The target is the bacterial chromosome partitioning protein ParB.

Target sequence: MRKQYHLSPGGRAFDAWDVDRLIRLSADLPVVEVPVSSFRELDTPHWWMPGDAPLTVNDVITHMRLVRDVDPAYPVILGSDGRVMDGMHRIARAVLEERETIRAVRFPVDPEPDVRNCRPEDLPYDDRPDRPGHP

Starting minibinder: RSRLERGDAVNTPEGILEWMLFLLEMIFAPNPEEKERKLAEAEAILASGKSAQEKARELYEIMRSSSVKKVHGVYRKHAYEAYLRLQ

All structures here are computed, and each effect reflects a prediction model's rating of the interface rather than a measurement.

## Mutant 1

What do R6F, F22L, L23M and R76M do to the starting binder? Predicted binding is weaker. The edits alter contacts with the target's Arg12, Ala13 and Phe14, and methionine cannot keep binder Arg76's salt bridge to target Asp52. That loss may matter, but the mutant has no reliable pose to confirm it. The start remains the incumbent, the best design so far.

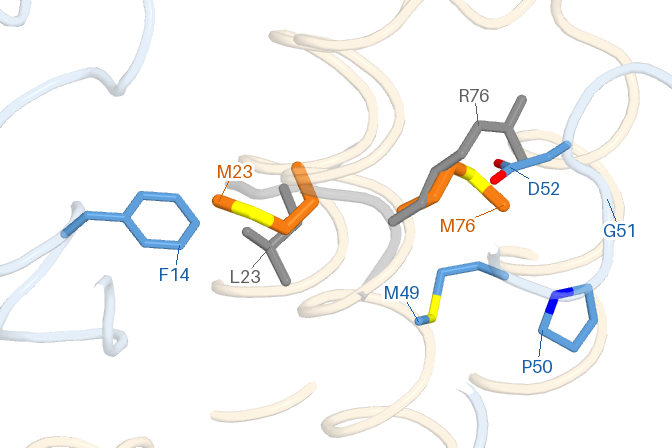
R76M and L23M near target Phe14, Met49 and Asp52, with old side chains gray, new ones orange and target residues blue. Here and below, any dashes link polar atoms that lie close in one sampled model; some don't hold up in repeat predictions, and the text doesn't count them.

## Mutant 2

How do F22Y, R64N, Y75R and Y80F fare? This is a poorer predicted binder, with an uncertain placement. Among the four changes, the binder gives up Tyr75, which rests on target Phe14 and Pro120 and hydrogen-bonds to Glu121. Flexible arginine may substitute badly for that ring.

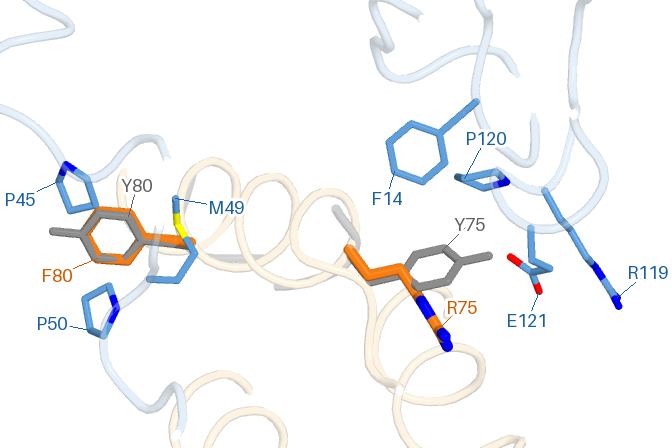
Y75R and Y80F, overlaid on the earlier pose, near target Phe14, Pro45, Met49 and Pro120.

## Mutant 3

What follows from P13K and R76Y? The predicted effect is negative, and no dependable pose emerges. Binder Pro13, in helix 2, has no steady target contact, so the charge lost opposite target Asp52 is the likelier cause, though an effect on the fold is possible.

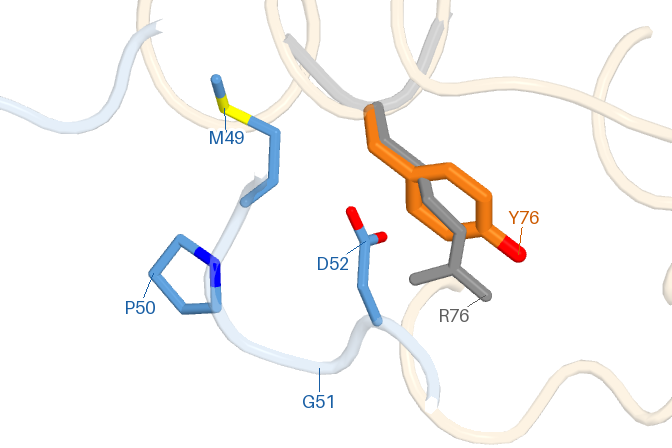
R76Y, overlaid on the earlier pose, beside target Met49 and Asp52.

## Mutant 4

Where do W19H, R76A, Y80L and E81K lead? Predicted binding weakens. The binder trades Trp19, which covers target Pro9, Ala13 and Phe14, for a smaller polar ring, loses the Tyr80 ring, and gives up salt bridges to target Asp52 and Arg83. With the pose unresolved, no single loss can be blamed.

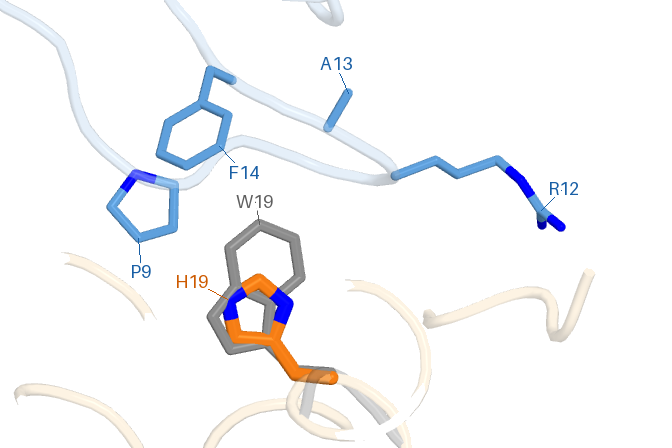
W19H, overlaid on the earlier pose, near target Pro9, Ala13 and Phe14.

## Mutant 5

What does Y80K do alone? It makes a poorer predicted binder, which the model cannot place with confidence. Tyr80, in the binder's helix 5, lies against target Pro45, Met49 and Pro50, and this design seems to depend on that packing.

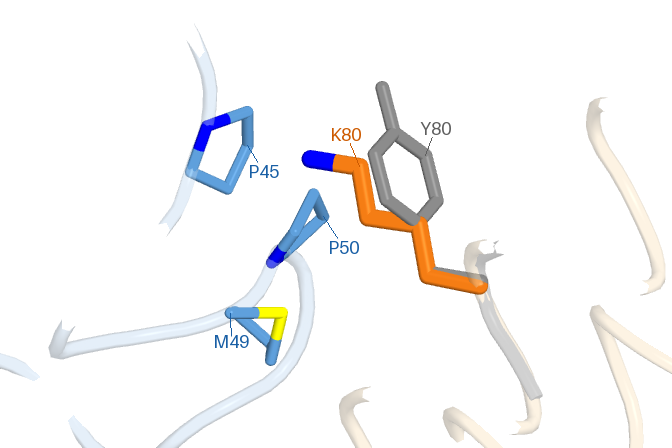
Y80K, overlaid on the earlier pose, beside target Pro45, Met49 and Pro50.

## Mutant 6

How does the binder respond to R6W and F22W? Predicted binding is stronger, and this mutant becomes the incumbent. In helix 1, Arg6 sat near the like charge of target Arg12. Trp6 instead lies along target Pro9, Gly11, Arg12 and Ala13, hydrogen-bonding to the backbone of Gly11 and Arg12. Binder Trp22 reaches target Phe14 as well as Ala13. Less repulsion and broader packing probably both help, though the edits are not tested separately.

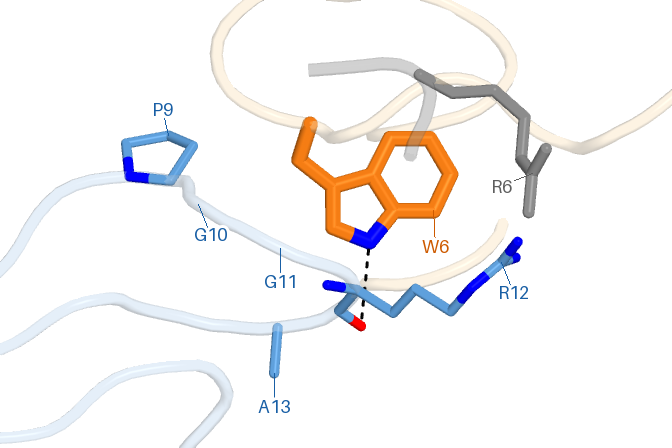
R6W beside target Pro9 through Ala13, with the old binder overlaid on the new pose.

## Mutant 7

What comes of K77Y, in helix 5? The predicted effect is positive, so the edit is kept. Lysine touched only target Met49, while tyrosine also packs against His46. A broad ring appears to suit this pair, despite lost contacts elsewhere with target Pro9 and Pro50.

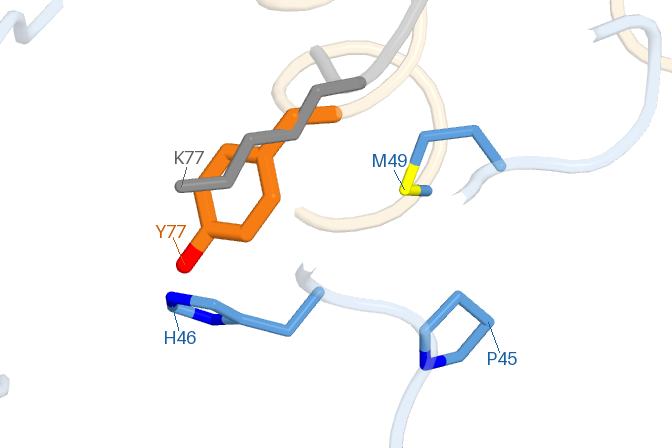
K77Y beside target Pro45, His46 and Met49.

## Mutant 8

What is the effect of H72V and Y75Q? Predicted binding is much weaker, with no trustworthy pose. Both original binder rings touch target Pro120, and Tyr75 also engages Phe14 and Glu121. Glutamine can hydrogen-bond but has no flat face for packing, which may explain part of the loss.

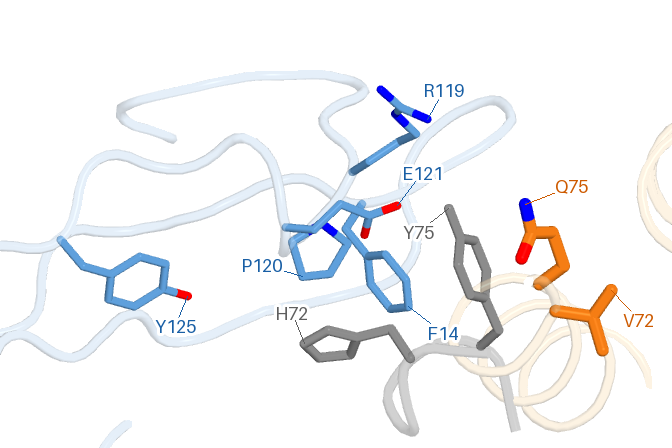
Y75Q and H72V near target Phe14, Pro120 and Glu121.

## Mutant 9

How does Y80K fare in the current incumbent? It gives a far poorer predicted binder, again without a settled pose. Binder Tyr80 still covers target Pro45 and Met49, and lysine apparently cannot replace it in this setting.

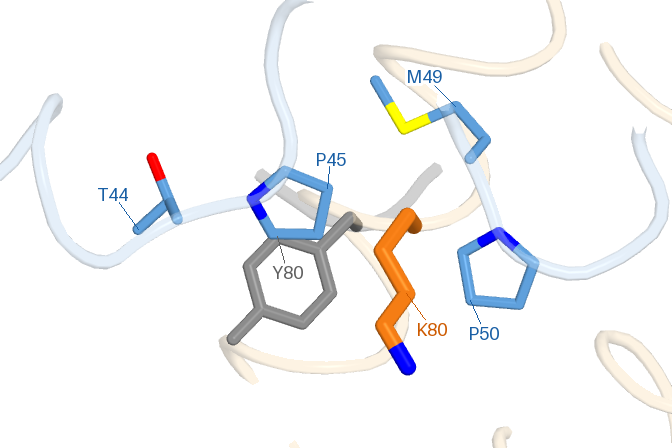
Y80K near target Thr44, Pro45, Met49 and Pro50.

## Mutant 10

What about A47S, in helix 3? Predicted binding is essentially unchanged, and the incumbent stays. Neither side chain holds a steady contact with the target, which fits the neutral result.

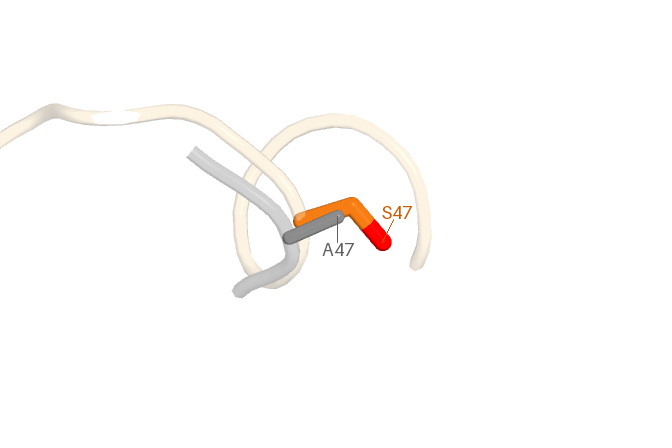
A47S, with no target residue close enough to draw.

## Mutant 11

What happens with W19F, W22Y, H78W and Y80K together? The result is a better predicted binder and the new incumbent. Binder Trp78 keeps histidine's hydrogen bond to the target Leu7 backbone and extends its packing from Phe14 to Ser8 and Pro9. Binder Phe19 still meets target Pro9 and Phe14, while Tyr22 keeps only Ala13.

Binder Lys80 now packs against target Pro45 and Met49 and hydrogen-bonds to the Pro45 backbone, despite the nearby positive charge of Arg40. Since Y80K alone was unfavorable twice, its companions may compensate for it or help position it.

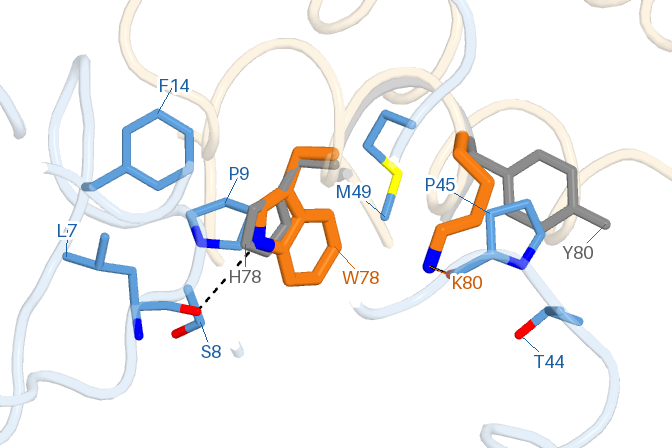
H78W and Y80K near target Leu7, Pro9, Phe14, Pro45 and Met49.

## Mutant 12

What do H72Y and L84I bring? The predicted effect is strongly negative. In a binder loop, His72 touches target Pro120 and Glu121, whereas tyrosine keeps only Glu121. Binder Ile84 meets target Thr44 just as leucine did. The lost proline contact is the visible suspect, although isoleucine may also suit the helix less well.

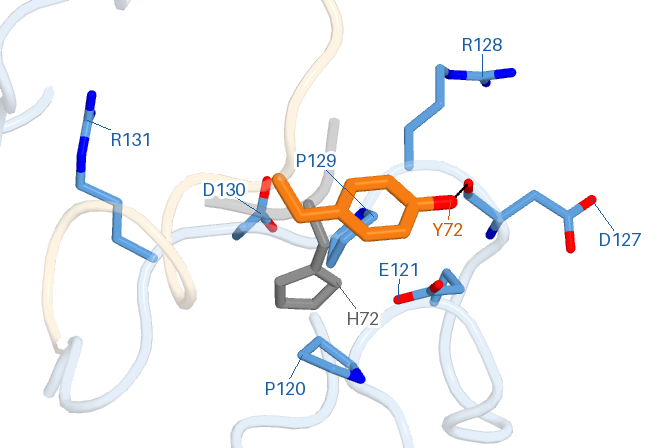
H72Y near target Pro120, Glu121 and Asp130.

## Mutant 13

How do W6S and R64K turn out? Predicted binding falls sharply, and the pose becomes uncertain. Serine is probably too small to replace binder Trp6 across target Pro9, Arg12 and Ala13. The change at binder Arg64, which contacts target Pro50 and Gly51, could contribute too.

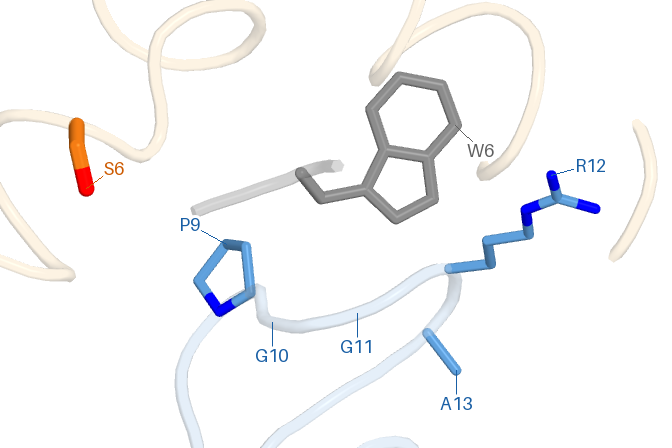
W6S, overlaid on the earlier pose, beside target Pro9 through Ala13.

## Mutant 14

What does E81Q do by itself? This mutant is a much poorer predicted binder and lacks a reliable pose. Binder Glu81 forms a salt bridge with target Arg40 in the incumbent. Glutamine has a similar shape but is neutral, suggesting that the negative charge matters.

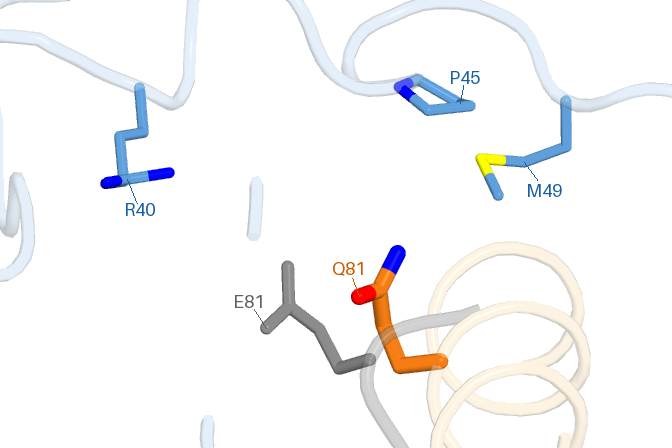
E81Q near target Arg40, Pro45 and Met49.

## Mutant 15

Where do K69Q and R76K take the design? Predicted binding strengthens, and both edits are carried forward. In a binder loop, Gln69 gains a hydrogen bond to the target Gly51 backbone, where lysine had no steady contact. Binder Lys76 stops touching Gly51 but preserves arginine's Met49 packing, Pro50 backbone bond and Asp52 salt bridge. The gain may come from adding a bond while keeping the charge.

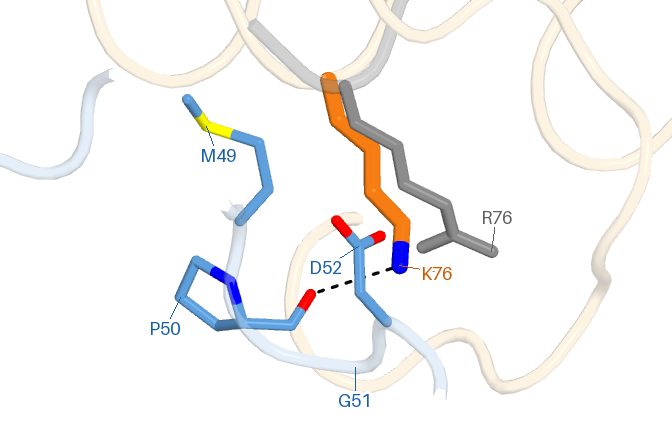
R76K beside target Met49, Pro50, Gly51 and Asp52.

## Mutant 16

What results from R64K and E81K? Predicted binding is far weaker. Binder position 64, in helix 4, still touches target Pro50. Binder Glu81 only grazes target Arg83 in this incumbent, and lysine finds no steady partner. Reversing the charge near target arginines may be costly, and contacts with target Pro9, Gly11 and Phe14 also slip elsewhere.

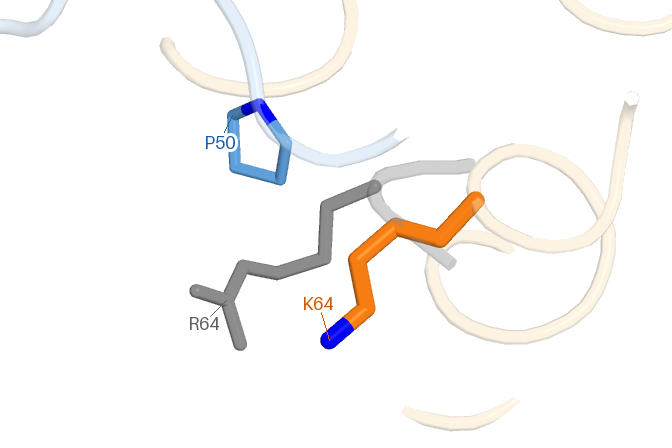
R64K beside target Pro50.

## Mutant 17

How do V74Y and K76I compare with the incumbent? Their predicted effect is strongly negative, leaving no credible pose. Binder Val74 nestles among target Leu7, Phe14, Pro120 and Pro132, where tyrosine may be too bulky. Isoleucine at binder position 76 cannot form the salt bridge to target Asp52. Either could be responsible.

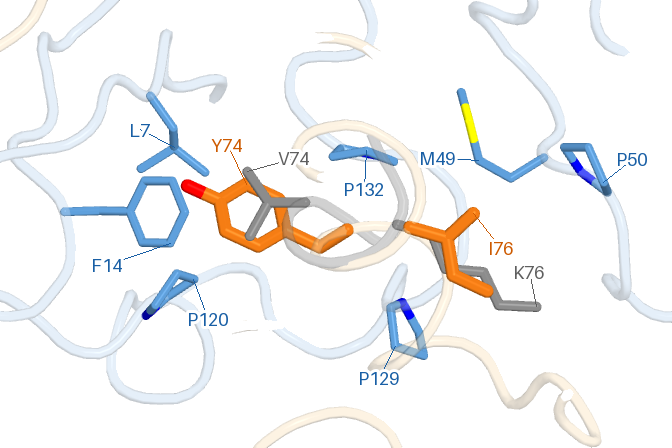
V74Y and K76I, overlaid on the earlier pose, near target Leu7, Phe14, Met49 and Pro120.

## Mutant 18

What do V10L and N31D change? They yield a far poorer predicted binder. Binder position 10 still touches target Pro9, and loop position 31 has no steady contact before or after, so local contacts explain little. Binder Glu5 loses its bond to target Gly11, and Phe19 and Leu23 leave Phe14, perhaps because the larger leucine shifts the helices.

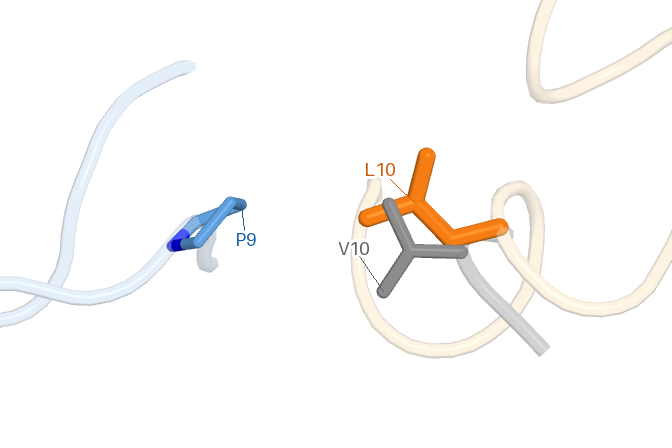
V10L beside target Pro9.

## What this target wants

Mutant 15 is the best design overall, a far better predicted binder than the start, with a confidently modelled interface. It carries R6W, W19F, F22Y, K69Q, R76K, K77Y, H78W and Y80K.

Final sequence: RSRLEWGDAVNTPEGILEFMLYLLEMIFAPNPEEKERKLAEAEAILASGKSAQEKARELYEIMRSSSVQKVHGVYKYWAKEAYLRLQ

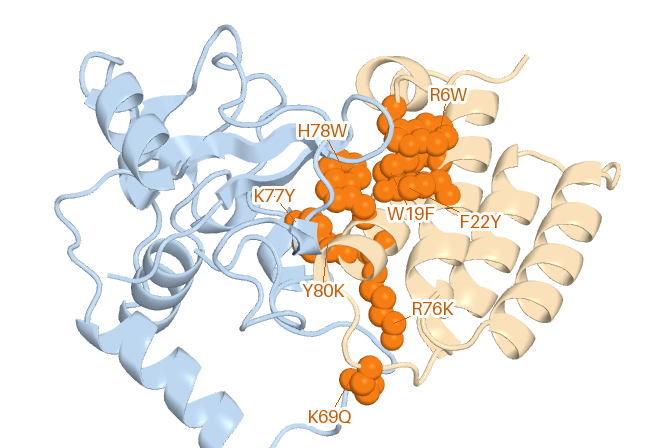
The final complex, with the target pale blue, the binder pale orange and side chains that differ from the start as orange spheres.

The predictions favor aromatic cover over the target's Leu7 to Phe14 stretch, supplied by binder Trp6, Phe19, Tyr22 and Trp78. Around target Pro120, they favor keeping compact Val74 and the rings of His72 and Tyr75. Binder Tyr77, the only gain traced to a single edit, suits target His46 and Met49.

Among polar positions, the predictions favor a positive charge at binder position 76 facing target Asp52, glutamine at 69 bonding to the Gly51 backbone, and glutamate at 81 near the target's arginines. They argue against removing either charge, shrinking position 6, or enlarging positions 10, 72 and 74, although most of this evidence comes from combined edits. Lysine at binder position 80 is best avoided as a lone edit, since it fares well only with accompanying changes.